Client: The surface my nanobody covers spans helices, strands and loops on a Chlorobiaceae protein containing a calcium/calmodulin-dependent protein kinase II association domain.

The target is: MITSTPPAMRYQNAEEVLSEWITGICTGKIEKVEQLYHEQAVLIPTFSPHTVSTTEGIRHYFEQLATRDNLQVRLYEKSLKKQFLGGSAWILSGTYAFEFEVDQLLLTFPSRFTFAVNLEYERPIIHHHSSQLPRNLS

The starting binder is: QLQLVESGGGLVQAGGSLRLSCTASGSTEVMGWFRQGPGKEREFVASIYSSGILTYYADSVKGRFTISRDNAKNTLYLQMNSLKSEDTAVYYCAALRNVYSLRSASHWGKGTRVTVSS

Here is the predicted structure of the unmutated complex.
């Protein structure tokens, strides 16, 4: 007789992780955003030239981002692509836009993103690359 | 112009269930439900992207309410379970730019009333 069950996975699919990330950003719950990142995660963020690879650094980045007035993230859902890597590992790629207000003027920063996640981890984000769309030189 | 028509509101006892519907005259990427209780400002309830996979909920309704949509019928649903008296409100369907933002609503329905008696 089996006398114990393994703990349920915290997230059932990669889209749930993305939704929780968007929720945390849009509601200003930065602790919940940071808790999505694995202790060995690497973040290459939209609004900093620095690669961030510590839990403290990731928390600090999002704390600074969250000081923006009415911060939101708008996913371009039709851009979303999902790739299976084996086991519980997935890649999500696409475009979202960071949006926030300065003196009631809405600013929009479209960014390309890649999330690498492993759903067996309580902190499933292993890698997050987010970069503004390039500008044309013409 | 996009039109949104809600239905399914009514009187229900606490602990009961209701299912709201919102029929849209066309498609849009993000749709959601908001509510306005007596003497309160309109507040976010739930939203959903067109795929039906990415969903968002206010903390006060998470676990009790389920948002869904049927794109073939241009219809948005809100399944409300374990209703509480504080859920009493007029519920509005909206087309949204962003998943949480009241300011991002471009179109509203006229609302459907839900009354939860204790």
């Amino acid at each position: 007789m089996i006398t114990s069950t393994p703990p349920a996975m915290r997230y059932q699919n990669a889209e749930e992780v993305l939704s929780e990330w968007i929720t945390g950003i849009c509601t200003g719950k930065i602790e919940k955003v940071e808790q999505l990142y694995h202790e060995q995660a690497v973040l290459i963020p939209t609004f900093s030239p620095h690669t961030v690879s510590t839990t403290e650094g990731i928390r600090h980045y999002f704390e600074q981002l969250a000081t923006r007035d009415n911060l939101q993230v708008r996913l371009y859902e039709k851009s979303l692509k999902k790739q299976f890597l084996g086991g519980s590992a997935w890649i999500l790629s696409g475009t979202y836009a960071f949006e926030f207000e300065v003196d009631q003027l809405l600013l929009t920063f479209p960014s390309r993103f890649t999330f690498a996640v492993n759903l067996e981890y309580e902190r499933p984000i292993i890698h997050h690359h987010s970069s503004q769309l390039p500008r044309n030189l013409s | 112009q996009l039109q949104l028509v809600e239905s399914g509101g009514g009187l229900v006892q606490a602990g009961g269930s209701l299912r709201l519907s919102c029929t849209a005259s066309g498609s849009t990427e993000v749709m959601g439900w908001f509510r306005q209780g007596p003497g309160k400002e309109r507040e976010f309830v739930a939203s959903i992207y067109s795929s039906g996979i990415l969903t968002y909920y206010a903390d006060s309704v998470k676990g009790r309410f389920t948002i869904s949509r049927d794109n073939a019928k241009n219809t948005l649903y809100l399944q409300m379970n374990s209703l509480k008296s504080e859920d009493t409100a007029v519920y509005y369907c909206a087309a949204l730019r962003n998943v949480y933002s009241l300011r991002s609503a471009s179109h509203w329905g006229k609302g459907t009333r839900v009354t939860v008696s204790s």

Consultant: The structures and binding effects here all come from computation, with no measurement behind them. Numbering runs sequentially along each chain, not by an antibody scheme. Each design is made from the best so far, the working design, and compared with it.

Client: What's the verdict on the binder mutation S51Y?

Consultant: Unfavourable, with weaker predicted binding. The binder's Ser51 hydrogen-bonds to target Glu77 through both backbone and side chain. With tyrosine, the binder can't be placed reliably; perhaps the ring is too bulky for that close approach.

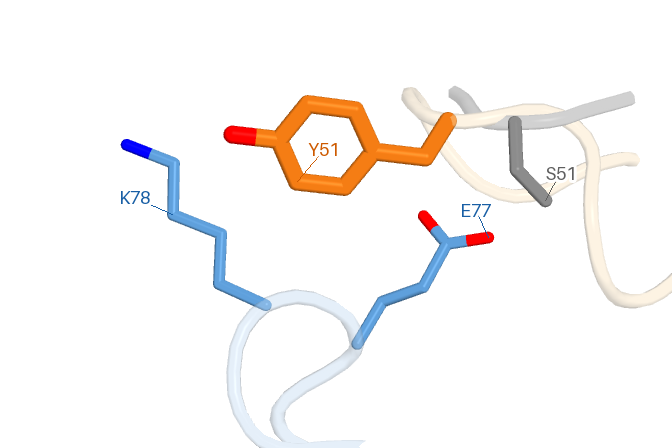
S51Y near target Glu77 and Lys78, with the old side chain gray, the new one orange and target residues blue. Throughout, dashed lines are the polar contacts of just the one model drawn; a bond that most other predictions lack is treated as absent in the text.

Client: Is the variant with Y49R, I53L, Y56L and S101I a stronger binder than the working design?

Consultant: No, it's predicted to be far weaker. Originally, binder Tyr49 lies against target Leu75 and Glu77, binder Ile53 against target Glu15, and binder Tyr56 against target Ser19 and Ile22, while binder Ser101 grazes target Gln72. No dependable arrangement emerges afterwards. Losing the aromatic rings may matter, but no mutation can be singled out.

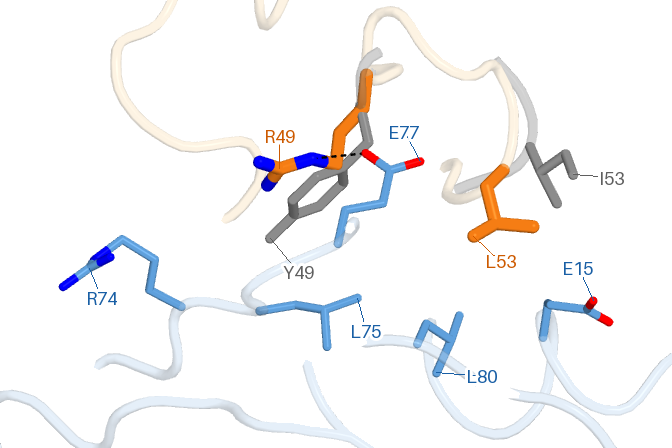
Y49R and I53L, with target Glu15, Leu75 and Glu77.

Client: Would E29R help or hurt the interaction with the target?

Consultant: Hurt, according to the prediction. Binder Glu29 sits near the like charge of target Glu77, so reversing it looks attractive. But it also hydrogen-bonds to that residue's backbone, which arginine may not reproduce. The variant's placement is too uncertain to tell.

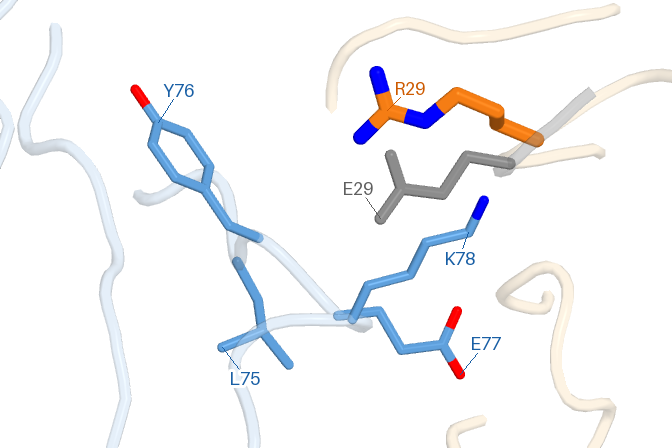
E29R beside target Tyr76, Glu77 and Lys78.

Client: What's the verdict on E29R together with L54H, Y100R and S101R?

Consultant: Very unfavourable, with much weaker modelled binding. Besides the Glu29 and Ser101 contacts, this puts at risk binder Leu54's packing against target Glu15. It also removes binder Tyr100, which hydrogen-bonds to target Thr23 and rests on Thr23, Cys26 and Thr27. The resulting complex is unreliable, so the blame can't be divided.

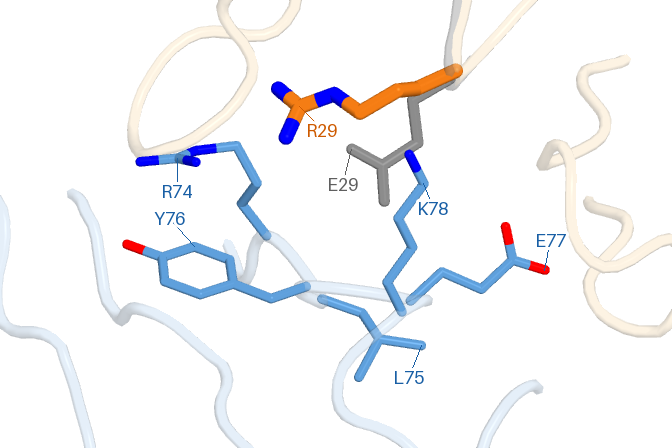
E29R near target Tyr76 and Glu77, with the variant laid onto the earlier design's pose.

Client: Does Y49W give a stronger binder than the working design?

Consultant: No, a weaker one is expected. Binder Tyr49 combines packing with a hydrogen bond to the backbone of target Leu75. Tryptophan is larger and lacks the hydroxyl, and no clear binding position results. Being aromatic apparently isn't enough here.

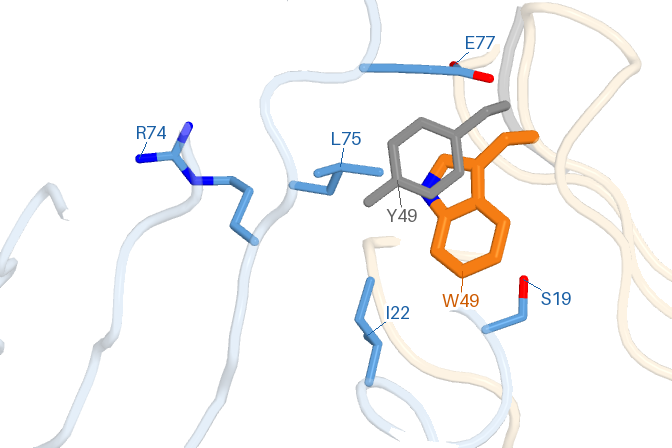
Y49W with target Ile22, Leu75 and Glu77.

Client: Would Y56W, R97E, V99M and Y100H help or hurt?

Consultant: Hurt badly, in the prediction. Binder Arg97 forms a salt bridge with target Glu99 and lies along target Arg74 despite their like charges; glutamate could repel Glu99. The binder's Tyr56 and Tyr100 change too, as does its Val99, which skims target Ile22. Without a trustworthy structure, the cause stays open.

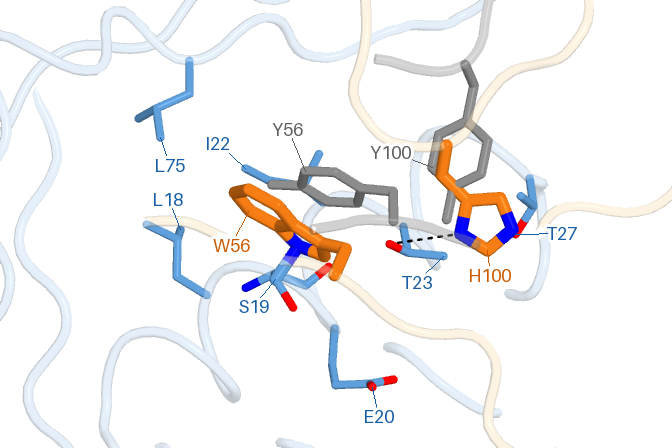
Y56W and Y100H, with target Ser19, Ile22, Thr23 and Thr27.

Client: What's the verdict on Y56R, R97L, Y100K and S101K?

Consultant: Strongly unfavourable for computed binding. Flexible, charged chains replace binder Ser101 and the tyrosines covering the target's helix, and leucine can't keep the salt bridge to target Glu99. Any of these could contribute, and the new contacts are unresolved.

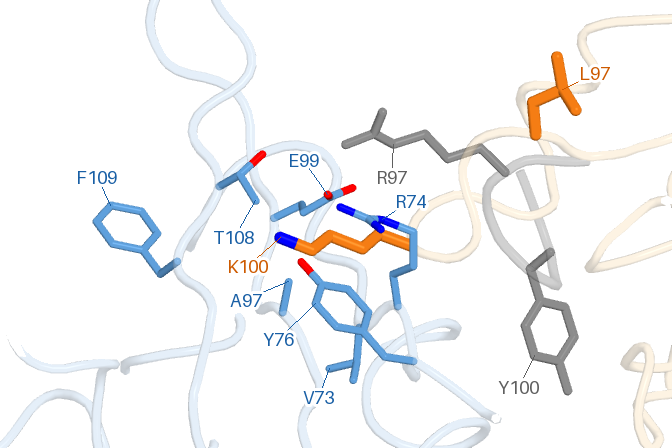
Y100K and R97L laid onto the earlier design's pose, with target Arg74, Tyr76 and Glu99.

Client: Is the S50E variant a stronger binder than the working design?

Consultant: Yes, predicted stronger. Binder Ser50 hydrogen-bonds to target Glu77 through backbone and side chain. Glutamate keeps the backbone bond and trades the other for a salt bridge with target Lys78, probably because it has both the charge and the reach. S50E joins the working design.

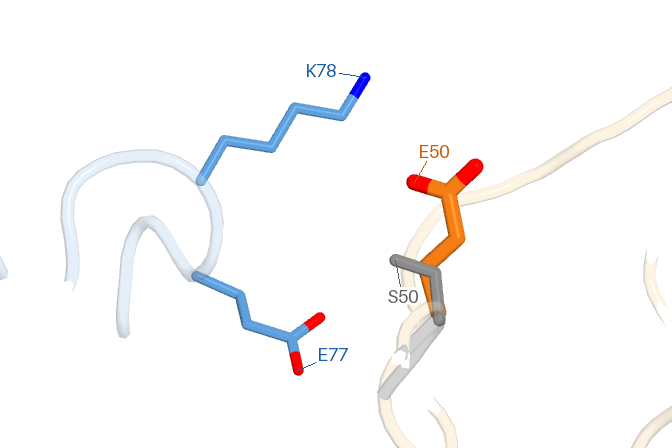
S50E beside target Glu77 and Lys78.

Client: Would Y49P help or hurt?

Consultant: It's expected to hurt. Proline still meets target Glu77 but loses the tyrosine's packing and hydrogen bond with target Leu75. Binder Glu50 and Ser51 lose their backbone bonds to Glu77, suggesting a distorted loop, and binder Arg97 stops packing against target Arg74. New contacts from binder Leu54 to target Leu18, Ser19 and Leu75 don't compensate.

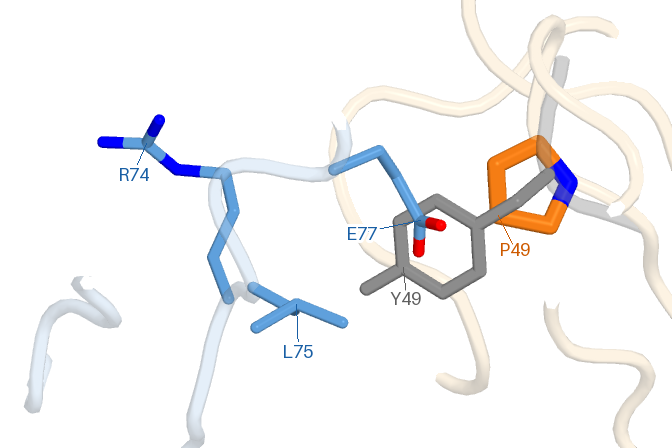
Y49P with target Arg74, Leu75 and Glu77.

Client: What's the verdict on S106E?

Consultant: Favourable: predicted binding improves. Neither residue at binder position 106 makes lasting contact with the target. Elsewhere, binder Asn98 exchanges its hydrogen bond to target Glu99 for bonds to target Gln72 and the Val73 backbone. The effect may be indirect, and the contacts don't establish its cause. The working design now carries S50E and S106E.

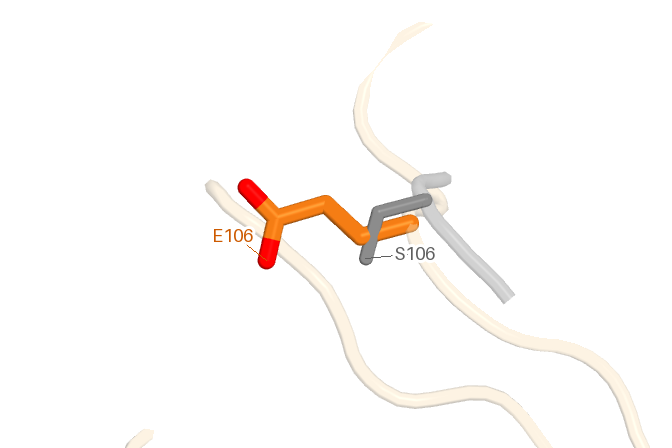
S106E, with no target residue close enough to draw.

Client: Is the variant with Y49R, S51N, Y56F and R103Y stronger?

Consultant: No, far weaker by the prediction. Tyrosine can't preserve binder Arg103's salt bridge with target Glu101, and the other mutations alter side chains that meet target Leu75, Glu77, Ser19 and Ile22. The variant finds no convincing fit, and the individual costs can't be separated.

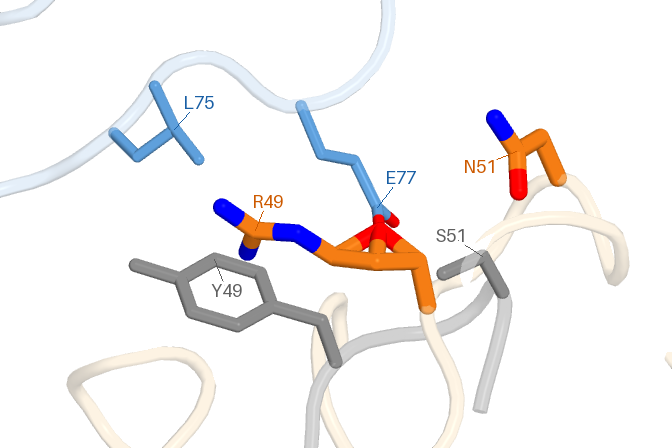
Y49R and S51N near target Leu75 and Glu77.

Client: Would N98T help or hurt the interaction?

Consultant: Hurt, as modelled. Threonine keeps the hydrogen bond to target Gln72 and the packing against Arg74, and adds packing against Gln72. However, it loses the asparagine's bond to the target's Val73 backbone, which may be the cost in this version of the loop.

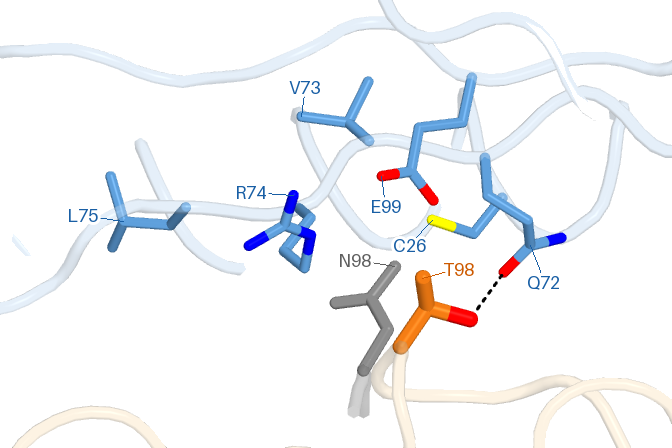
N98T with target Gln72, Val73 and Arg74.

Client: What's the verdict on V99P?

Consultant: Very unfavourable, with much weaker expected binding. Valine only brushes target Ile22, and proline makes similarly faint contact with target Ile22, Cys26 and Val73. Binder Asn98 and Ser101 gain packing against target Gln72, but Asn98 loses its hydrogen bonds, and binder Glu50 its bridge to target Lys78. Proline restricts the backbone, possibly into a shape that doesn't suit the neighbouring asparagine.

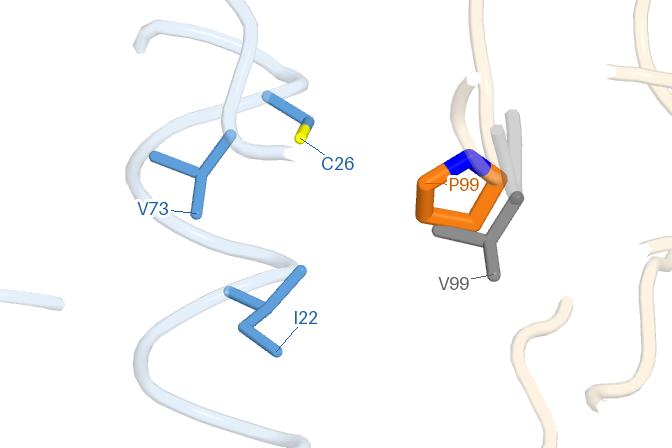
V99P with target Ile22, Cys26 and Val73.

Client: Do V30I, E50D, N98T and L102E make a stronger binder than the working design?

Consultant: No, weaker in the prediction. Binder Asp50, shorter than glutamate, loses the bridge to target Lys78 and the backbone bond to Glu77. Binder Thr98 again lacks the bond to target Val73, and binder positions 30 and 102 have no stable contact before or after. Gains elsewhere include a salt bridge from binder Arg103 to target Asp69. The shorter acid is a plausible cost, though it isn't isolated.

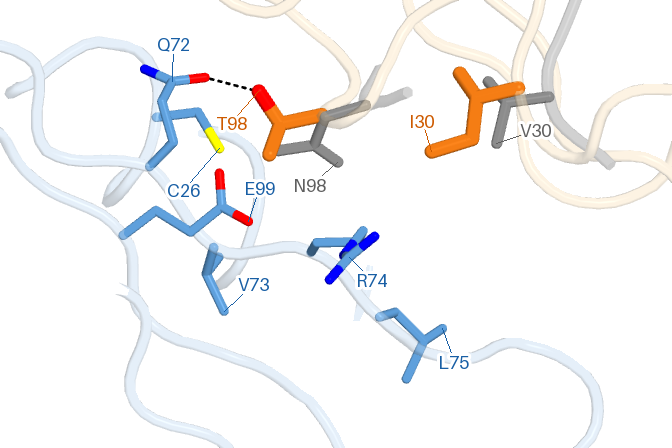
N98T and V30I, with target Gln72, Val73 and Arg74.

Client: Would V30L, N98T, V99P and L102I help or hurt?

Consultant: Help, with a large predicted gain, so all four are kept. Binder Pro99 now sits against target Ile22 and Cys26, where valine only skimmed Ile22. Binder Thr98 lacks the bond to target Val73 but hydrogen-bonds to Gln72 and packs along Gln72, Val73 and Arg74. Binder Glu29 gains packing against target Tyr76 and a bond to the Glu77 backbone, despite the nearby like charge. Binder Lys62 loses a salt bridge to target Glu20, and binder Tyr100 its packing against Cys26.

N98T and V99P each hurt alone, so they may suit each other. Binder Leu30 and Ile102, like their predecessors, make no persistent target contact but might reshape the loops. The credit belongs to the combination.

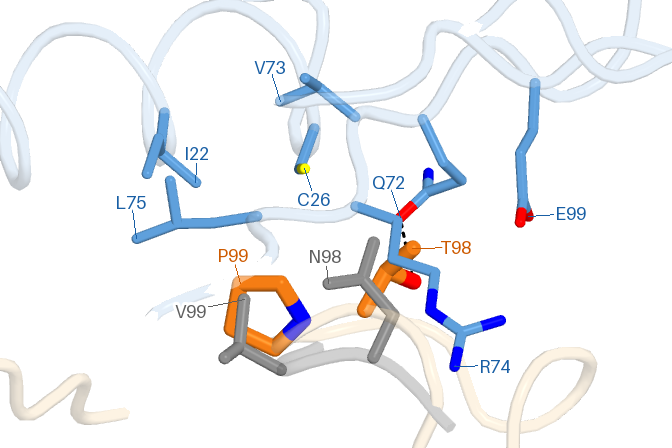
N98T and V99P, with target Ile22, Cys26, Gln72, Val73 and Arg74.

Client: Which design is best overall?

Consultant: The one carrying V30L, S50E, N98T, V99P, L102I and S106E. It's predicted to bind far better than the start, with a confidently modelled interface.

Its sequence is: QLQLVESGGGLVQAGGSLRLSCTASGSTELMGWFRQGPGKEREFVASIYESGILTYYADSVKGRFTISRDNAKNTLYLQMNSLKSEDTAVYYCAALRTPYSIRSAEHWGKGTRVTVSS

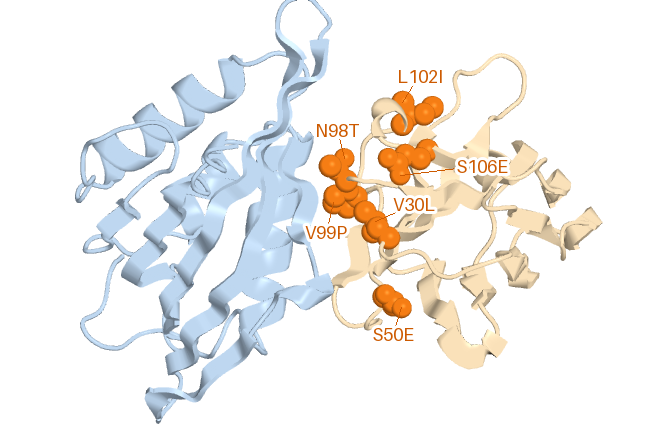
The whole final complex, with the target pale blue, the binder pale orange and side chains that differ from the start as orange spheres.

Client: So what does this target want from a binder?

Consultant: Around target Leu75 to Lys78, the predictions favour the binder's Tyr49 for packing, Glu29 and a small Ser51 for hydrogen bonds, and Glu50 as an acid long enough to reach the lysine. Along the target helix from Glu15 to Thr27, the best design keeps the binder's aliphatic Ile53 and Leu54 and aromatic Tyr56 and Tyr100. Binder Asp59, Arg97 and Arg103 supply opposite charges for target Lys29, Glu99 and Glu101, respectively.

The predictions also favour binder Glu106, and Thr98 with Pro99 when accompanied by Leu30 and Ile102. They argue against making N98T or V99P alone, putting tryptophan or proline at binder position 49, tyrosine at 51 or arginine at 29, or replacing the interface tyrosines along with other contact residues.